Designing a nanobody against the sigma factor TcsR

The target is the RNA polymerase sigma factor TcsR from Paeniclostridium sordellii: MSNLYESIRKYKCGYIEEILNILDMFDPLLNKFQRNSCYEDMKSELSLFMFNLIDNFPLEKDCFKEDKFIINYIYKSLKNKFIQVNKLHQKVKSYETNIDIIWVNNCDYANLLSTVIFEDIIKDLTQNEKNILRKIYLHGLRESEISRELNISRQAVNKTHLRALEKLKN

The starting nanobody, numbered sequentially along its chain, is: QVQLVESGGGLVQPGGRLRLSCAASGFTHLPSEMQWYRQSPGTERELVAAIMVPLNDPDYGDSVKGRFTISRDNAKTTVYLEMNSLKPEDTATYYCSATQFRRNYWGRGTQVTVSS

Folding the sequences together gives this model.
């Protein structure tokens, strides 16, 4: 069984599908942050942030040879991002009658780059498979939410999801 | 192939203790979460406890909070349920599950009976 260090190492060595395994490991944590937020798209924001965090992970540091330090780094990074996004959306609601100020920083560029990398990973899948993976891993939607958005059965969403993952293993 | 095998069930008196174990095999990557569920005849399956695998962060159903403890052996893919202060209402078949890519894998269950 691959530990977290090895999964990140494999991703950086060209096993690009490993990013999906890493993102899946933290899916319950992202769900927990969403439940503790009044911001509807919190999970989507954290999922994209997580993707970028792994893509730029400083694996060369000696402390990260132990999984516990990797896990703590990811957790603290996600928690800090959660706090930042929560505060931003509470502040925006306070000024809803004013001109909105869009805060642009390196995070917006990094999110765009992570999306480009994700699109390359899934490029050979069918359009339906790509759509399902985007909704799950980039937008953080549950399969039940996707089922409602696409007006198809939850079983159909699940089947498409699993088939997409199987294709990426090959 | 993924397999989950529960053990440690049995008959115990009210106020007693039991420790359930679930050995998981066949995973190429860690599951994201492992859980214990229970089901009595004529009822729906009920979440008892869950643990986020990378973080070892537990969560519990309200009816067992403070009495049951979920834990995981980091060296093995094994999850435990320590059950204390058992009540007749805890009588059920207990199922281990693991979640990976939003798919649940289930064990066959182990019976726990709390009776005088």
């Amino acid at each position: 069984m691959s530990n977290l260090y090895e999964s990140i190492r494999k991703y950086k060595c060209g096993y690009i599908e490993e990013i999906l395994n890493i993102l899946d490991m933290f899916d319950p944590l992202l769900n927990k942050f969403q439940r503790n937020s009044c911001y509807e798209d919190m999970k989507s924001e954290l999922s994209l942030f997580m993707f970028n965090l792994i893509d730029n992970f400083p694996l060369e540091k000696d402390c990260f040879k132990e999984d516990k330090f990797i896990i703590n780094y990811i957790y603290k990074s996600l928690k800090n991002k959660f706090i930042q996004v929560n505060k931003l959306h509470q502040k925006v609601k306070s000024y809803e009658t004013n001109i909105d100020i869009i805060w642009v920083n390196n995070c917006d560029y990094a999110n765009l780059l992570s999306t480009v990398i994700f699109e390359d990973i899934i490029k050979d899948l069918t359009q339906n498979e790509k759509n399902i993976l985007r909704k799950i891993y980039l937008h953080g939607l549950r399969e039940s939410e996707i089922s409602r958005e696409l007006n198809i059965s939850r079983q159909a969403v699940n089947k498409t999801h699993l088939r997409a993952l199987e294709k990426l293993k090959n | 192939q993924v397999q989950l095998v529960e053990s440690g069930g049995g008959l115990v008196q009210p106020g007693g203790r039991l420790r359930l174990s679930c050995a998981a095999s066949g995973f190429t990557h860690l599951p994201s979460e492992m859980q214990w569920y229970r089901q009595s005849p004529g009822t729906e399956r009920e979440l008892v406890a869950a643990i986020m695998v990378p973080l070892n962060d537990p969560d519990y159903g309200d009816s067992v909070k403070g009495r049951f403890t979920i834990s995981r052996d980091n060296a093995k893919t094994t999850v435990y349920l320590e059950m204390n202060s058992l009540k007749p209402e805890d009588t059920a078949t207990y199922y281990c599950s693991a979640t990976q890519f939003r798919r649940n894998y289930w064990g066959r269950g182990t019976q726990v009976t709390v009776s005088s």

All structures and binding effects described here are computed rather than measured.

The first mutant, L30V+Q100M, is predicted to bind far more weakly than its parent, the starting design. In the parent, Leu30 of CDR1 rests against the target's Met1, while Gln100 of CDR3 only grazes the target's Asp24. Valine shortens the first side chain, and methionine removes a polar amide beside an acid. Either could matter, but the mutant cannot be placed reliably on the target, so its contacts are unknown.

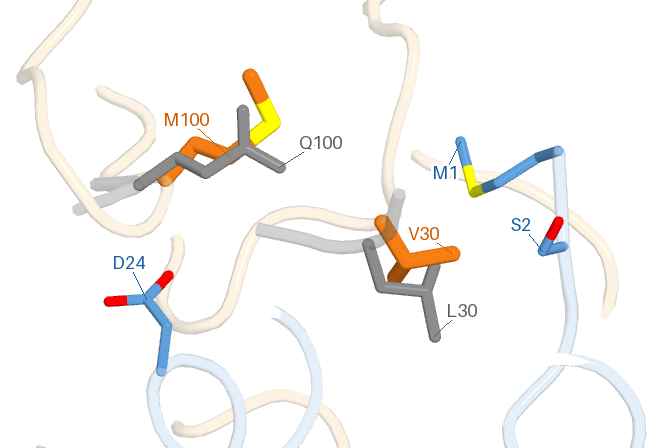
L30V+Q100M near the target's Met1, Ser2 and Asp24, with old side chains in gray, new ones in orange and target residues in blue. Dashes in these pictures mark polar contacts in a single prediction; the text counts only contacts that most of the models share.

L30R on its own comes out far behind in the prediction. It puts a long, charged side chain where leucine made a nonpolar contact with the target's Met1. No dependable binding mode emerges, which suggests that arginine is a poor substitute for that greasy contact.

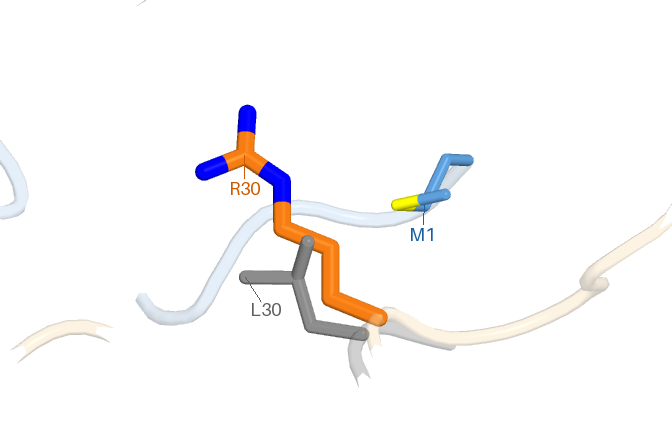
L30R beside the target's Met1.

For F27H+D57N, the predicted effect is strongly negative. Phe27 in CDR1 hardly reaches the target's Met1, whereas Asp57 in CDR2 forms a salt bridge with the target's Lys32. Asparagine gives up that charge, and histidine might disturb the way CDR1 folds. With both changed and the complex uncertain, the cause stays open.

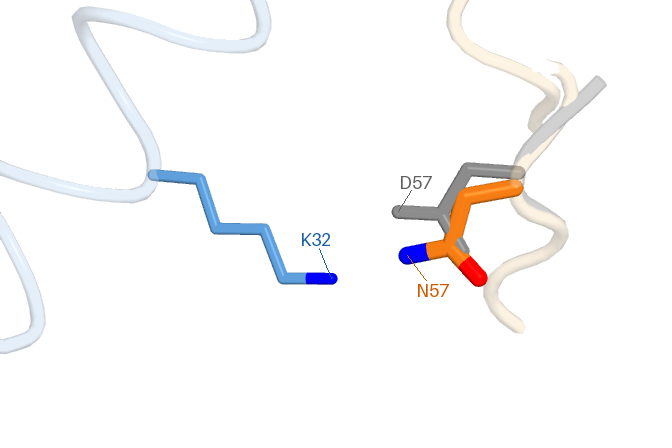
D57N beside the target's Lys32.

F101Y is expected to be a much weaker binder. The parent's Phe101, in CDR3, nestles among the target's Leu20, Asn21, Asp24, Tyr137 and Leu165, and its backbone hydrogen-bonds to Asp24. Tyrosine adds only a hydroxyl, yet the model no longer finds a convincing fit. The pocket probably lacks the room or the polar partner for that group.

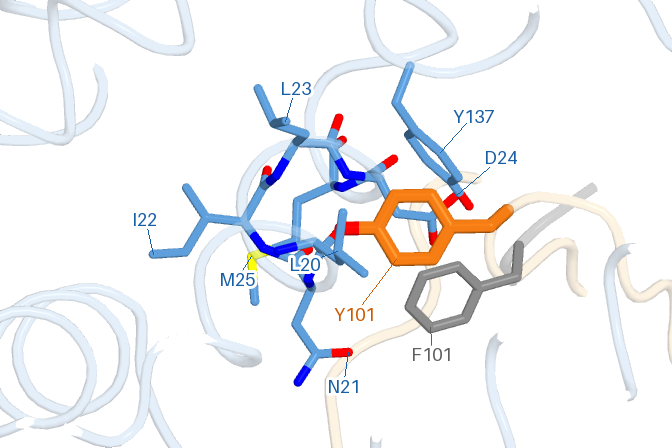
F101Y among target residues including Leu20, Asn21, Asp24 and Tyr137.

F27T+F101L also falls far behind in the prediction. Both aromatic rings go: one at the fringe near the target's Met1, the other in the pocket by its Leu20 and Leu165. Leucine is hydrophobic but may fill that pocket less well than a flat ring. The mutant's placement is unresolved, and the threonine could share the blame.

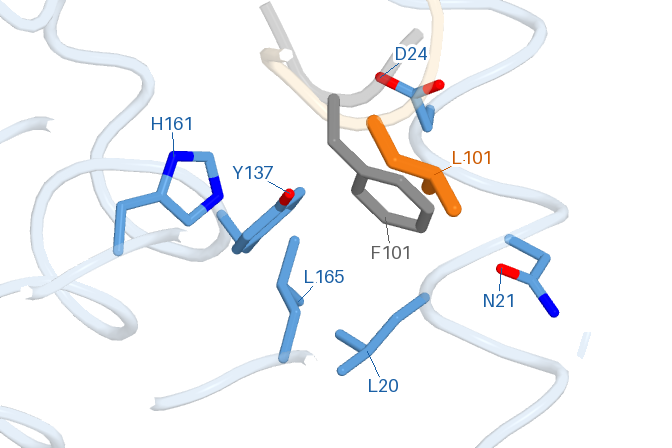
F101L with the target's Leu20, Asn21, Asp24, Tyr137, His161 and Leu165.

With L55G+R103I, binding is predicted to be much weaker. Leu55 in CDR2 lies on a hydrophobic patch formed by the target's Leu29, Ile71 and Tyr75, while Arg103 in CDR3 just brushes the target's Leu162. Glycine would leave the patch uncovered and loosen the loop, a plausible cost, though it cannot be separated from the change at 103.

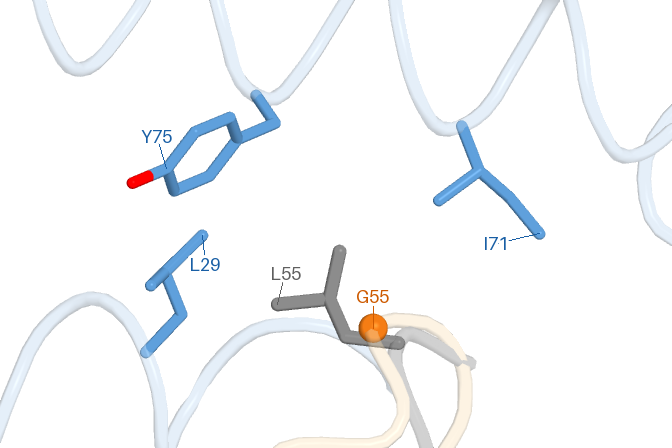
L55G by the target's Leu29, Ile71 and Tyr75.

H29R+Q100R is predicted to bind more tightly. In CDR1, His29 hydrogen-bonded to the target's Glu18 and Asn21; Arg29 instead makes a salt bridge with Glu18 and still leans on Asn21. Where Gln100 scarcely met the target's Asp24, Arg100 forms a salt bridge with it and a hydrogen bond to Asn21. Pairing with these acids seems to outweigh having the target's Lys10 near Arg29 and its Lys169 near Arg100. The gain belongs to the two substitutions together, and this mutant becomes the parent.

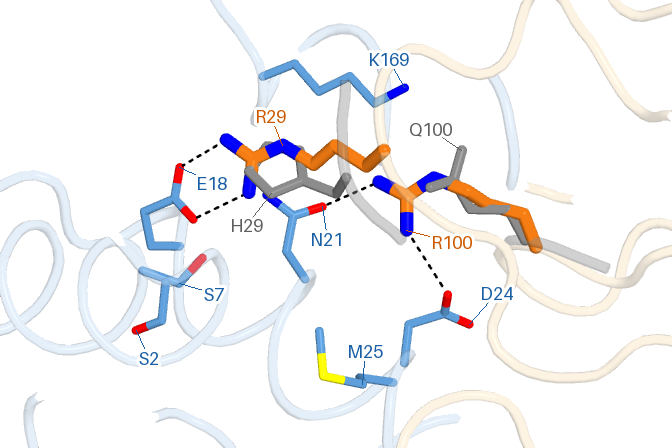
H29R+Q100R with target residues including Glu18, Asn21, Asp24 and Lys169.

R29G+E33D is expected to be a far weaker binder than this new parent. Glycine removes the side chain that pairs with the target's Glu18, and aspartate shortens Glu33, a CDR1 residue lying against the target's Pro28. Both could cost contact, though the modelled complex is too uncertain to show it.

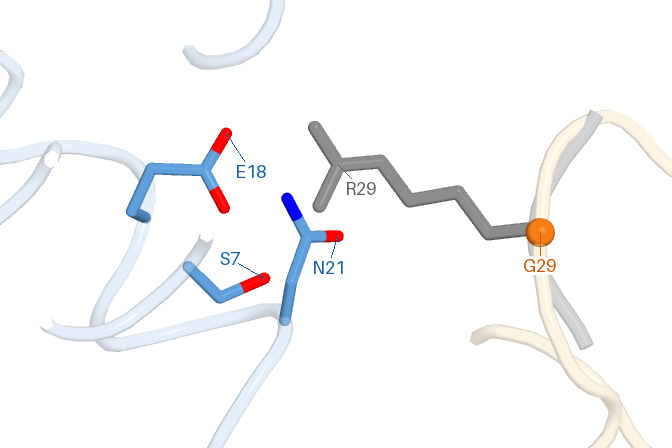
R29G near the target's Ser7, Glu18 and Asn21.

D57Y comes out about level in the prediction, and the parent is kept. The salt bridge from Asp57 to the target's Lys32 disappears, and tyrosine makes only glancing contact with that lysine. The bridge therefore looks dispensable here, which also cautions against blaming the earlier F27H+D57N result on lost charge alone.

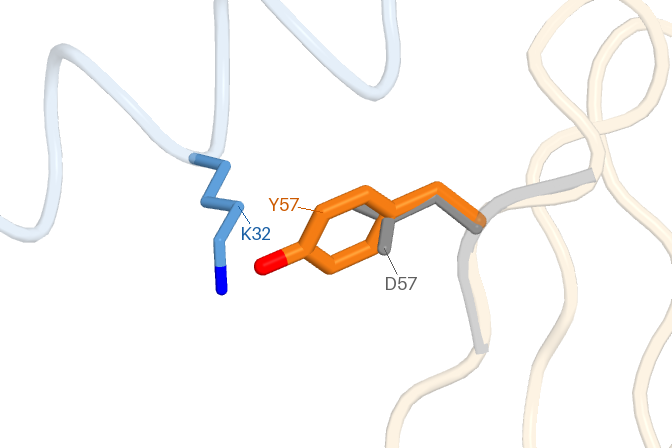
D57Y beside the target's Lys32.

The predicted effect of R103W is large and negative. In this parent, Arg103 rests on the target's Leu162, and the tryptophan mutant has no well-defined position on the target. A rigid double ring may not fit where a flexible chain does, but so modest a contact does not really explain the size of the drop.

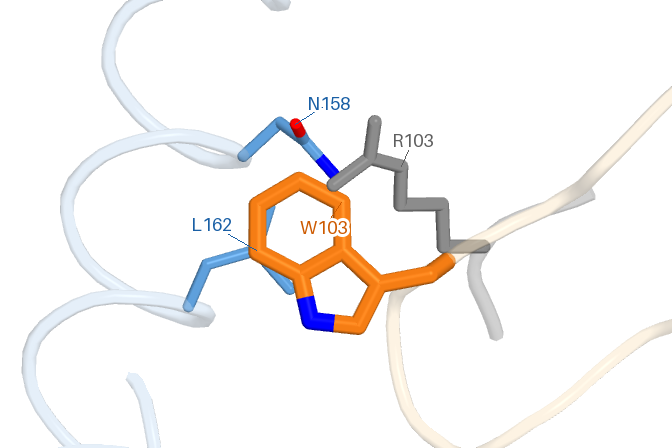
R103W near the target's Asn158 and Leu162.

R29S+R100P is predicted to bind much more weakly. It removes both arginines that pair with the target's acids, Glu18 and Asp24. Serine is probably too short to reach Glu18, while proline has no hydrogen-bond donor and constrains the CDR3 backbone right beside Phe101. Any of these changes could contribute.

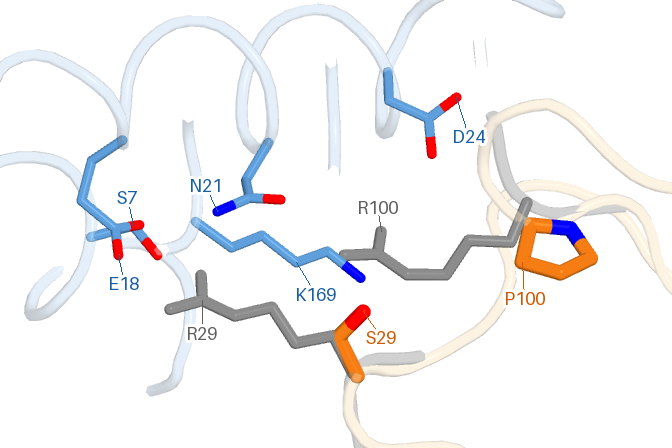
R29S+R100P with target residues including Glu18, Asn21, Asp24 and Lys169.

S32N+R102Q comes out ahead in the prediction. Ser32 in CDR1 sat against the target's Met25 and Pro28. Asn32 keeps those contacts and adds hydrogen bonds to both the side chain and the backbone of the target's Asp24. In CDR3, Arg102 had a salt bridge with the target's Asp27, a hydrogen bond to the backbone of its Leu141 and contact with its Ile136, but also sat close to its positive Lys43. Gln102 touches this area only lightly. The new hydrogen bonds, relief from repulsion, or both may pay for what is lost. Both substitutions are carried into the new parent.

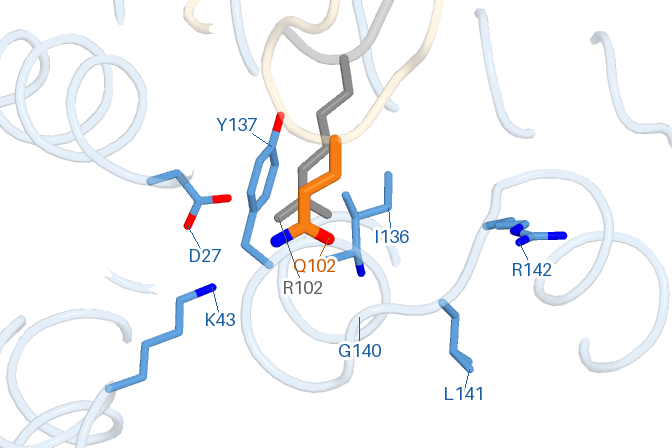
R102Q among target residues including Asp27, Lys43, Ile136 and Leu141.

L55I+R103S is expected to be a much weaker binder. Isoleucine is as greasy as leucine but branches closer to the backbone, so it may sit differently on the target's Leu29, Ile71 and Tyr75. Serine replaces an arginine that now only skims the target's Asn158 and Leu162. Neither change in contact obviously accounts for so large a loss.

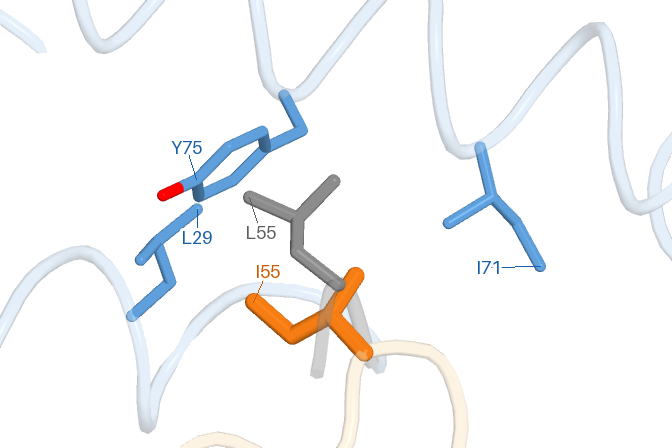
L55I by the target's Leu29, Ile71 and Tyr75.

For R29I, the prediction is sharply negative. Isoleucine can neither form Arg29's salt bridge with the target's Glu18 nor hydrogen-bond as the original histidine did. Escaping the like charge of the target's Lys10 evidently does not compensate. Since this substitution stands alone, it is good evidence that the position needs a polar partner for Glu18.

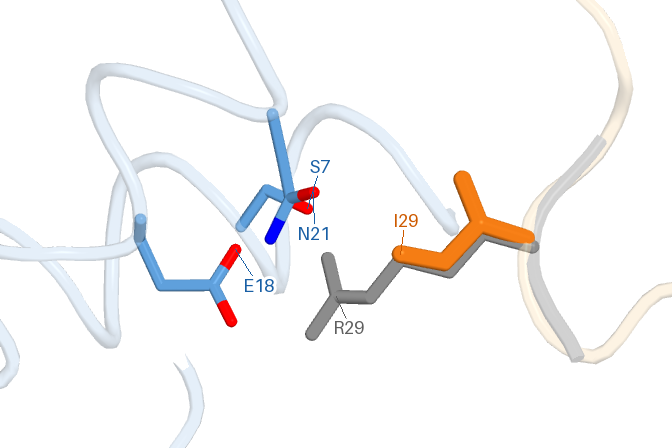
R29I near the target's Ser7, Glu18 and Asn21.

L55G+D57L lands far behind the parent in the prediction. It strips away the side chain covering the target's Leu29, Ile71 and Tyr75, and puts a nonpolar group by its Lys32. Because tyrosine was tolerated at 57, the glycine is the likelier culprit, although leucine at 57 is not tested alone.

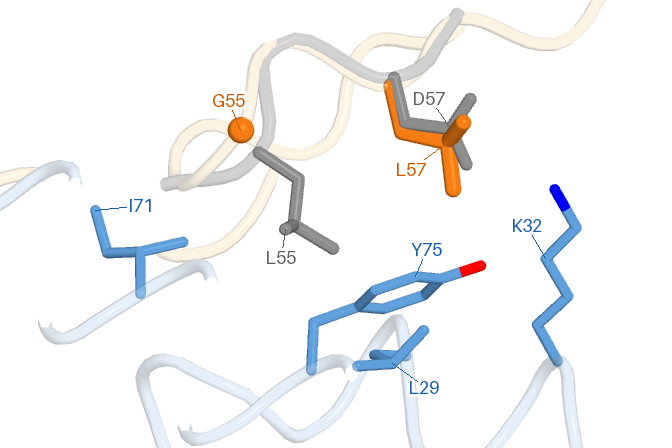
L55G+D57L with the target's Leu29, Lys32, Ile71 and Tyr75.

N32D+F101L is predicted to bind far more weakly. Unlike asparagine, aspartate cannot normally donate side-chain hydrogen bonds to the target's Asp24, and its charge would repel that acid. Leucine again takes the ring out of the pocket by the target's Leu20 and Leu165. Either could explain why no trustworthy complex appears.

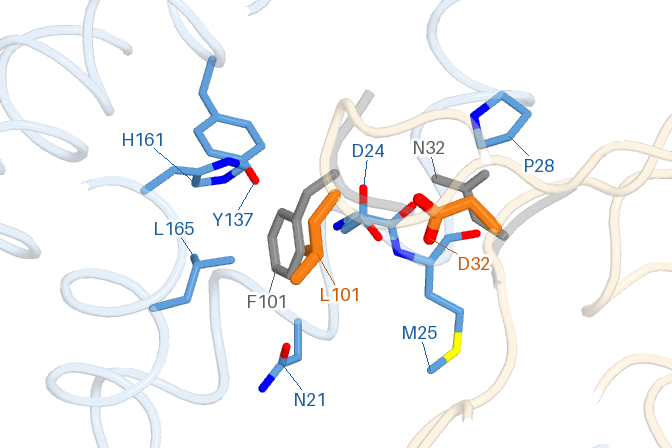
N32D+F101L among target residues including Asp24, Met25, Pro28 and Leu165.

P54I is expected to be a stronger binder, and it becomes the parent. In the preceding design, Pro54 of CDR2 contacted the target's Met25 and Ile71. Isoleucine keeps both and also reaches the target's Phe26. The larger nonpolar side chain appears to fill this hydrophobic surface better, even though the binder's Met52 loses touch with the target's Lys32.

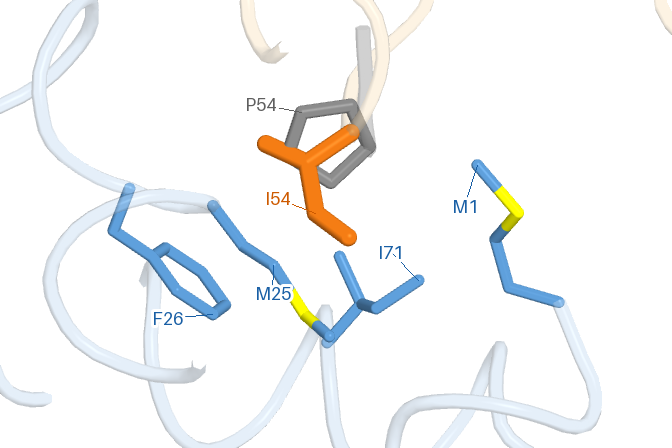
P54I with the target's Met1, Met25, Phe26 and Ile71.

For N32W+Q102K, the predicted effect is strongly negative. Tryptophan is probably too bulky for the spot where Asn32 hydrogen-bonds to the target's Asp24 and fits against its Met25 and Pro28. Lysine replaces a glutamine resting on the target's Ile136 and restores positive charge in the area of its Lys43. Without a credible model of the complex, the two effects cannot be told apart.

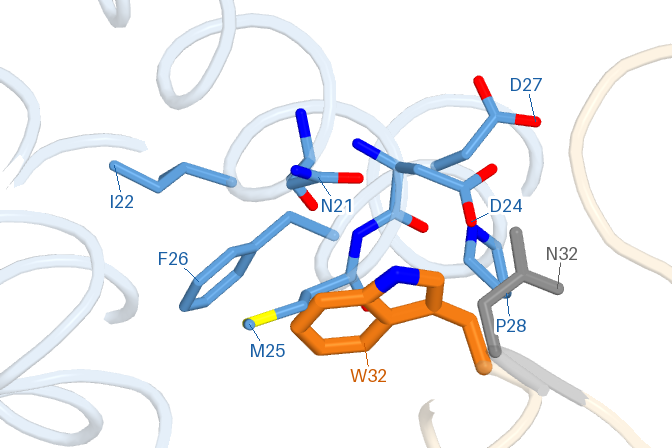
N32W among target residues including Asp24, Met25 and Pro28.

The best design overall carries H29R+S32N+P54I+Q100R+R102Q. It is predicted to bind far more tightly than the starting nanobody, and its interface is modelled with confidence. Its sequence is: QVQLVESGGGLVQPGGRLRLSCAASGFTRLPNEMQWYRQSPGTERELVAAIMVILNDPDYGDSVKGRFTISRDNAKTTVYLEMNSLKPEDTATYYCSATRFQRNYWGRGTQVTVSS

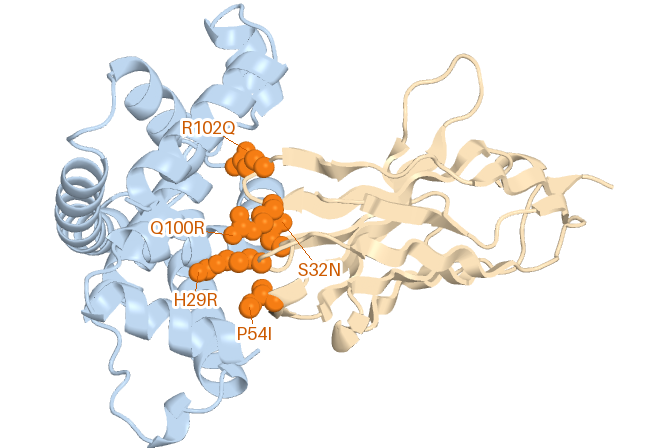
The final complex, with the target in pale blue, the binder in pale orange and the side chains that differ from the start as orange spheres.

Against TcsR, the predictions favor hydrogen-bond donors facing the helical stretch that holds the target's Glu18, Asn21 and Asp24. In the final model, the binder's Arg29 pairs with Glu18, Asn32 hydrogen-bonds to Asp24, and Arg100 hydrogen-bonds to Asn21, although its earlier salt bridge is no longer seen. Neutral glutamine serves at 102, against the target's Ile136. These four residues arrived in pairs, so their individual shares are uncertain.

The predictions also favor well-fitted hydrophobic side chains: Phe101 in the pocket by the target's Leu20 and Leu165, Ile54 on its Met25, Phe26 and Ile71, and Leu55 on its Leu29 and Tyr75, with the binder's Met52 and Glu33 covering the target's Pro28. The binder's Asp57 and Asp59 pair with the target's Lys32 and Arg35, though the first of these bridges appears optional.

The clearest things to avoid, each predicted to weaken binding greatly by itself, are isoleucine at binder position 29, arginine at 30, tyrosine at 101 and tryptophan at 103. Paired substitutions also argue, less directly, against a very short side chain at 29, an acid or a bulky ring at 32, glycine at 55 and leucine at 101.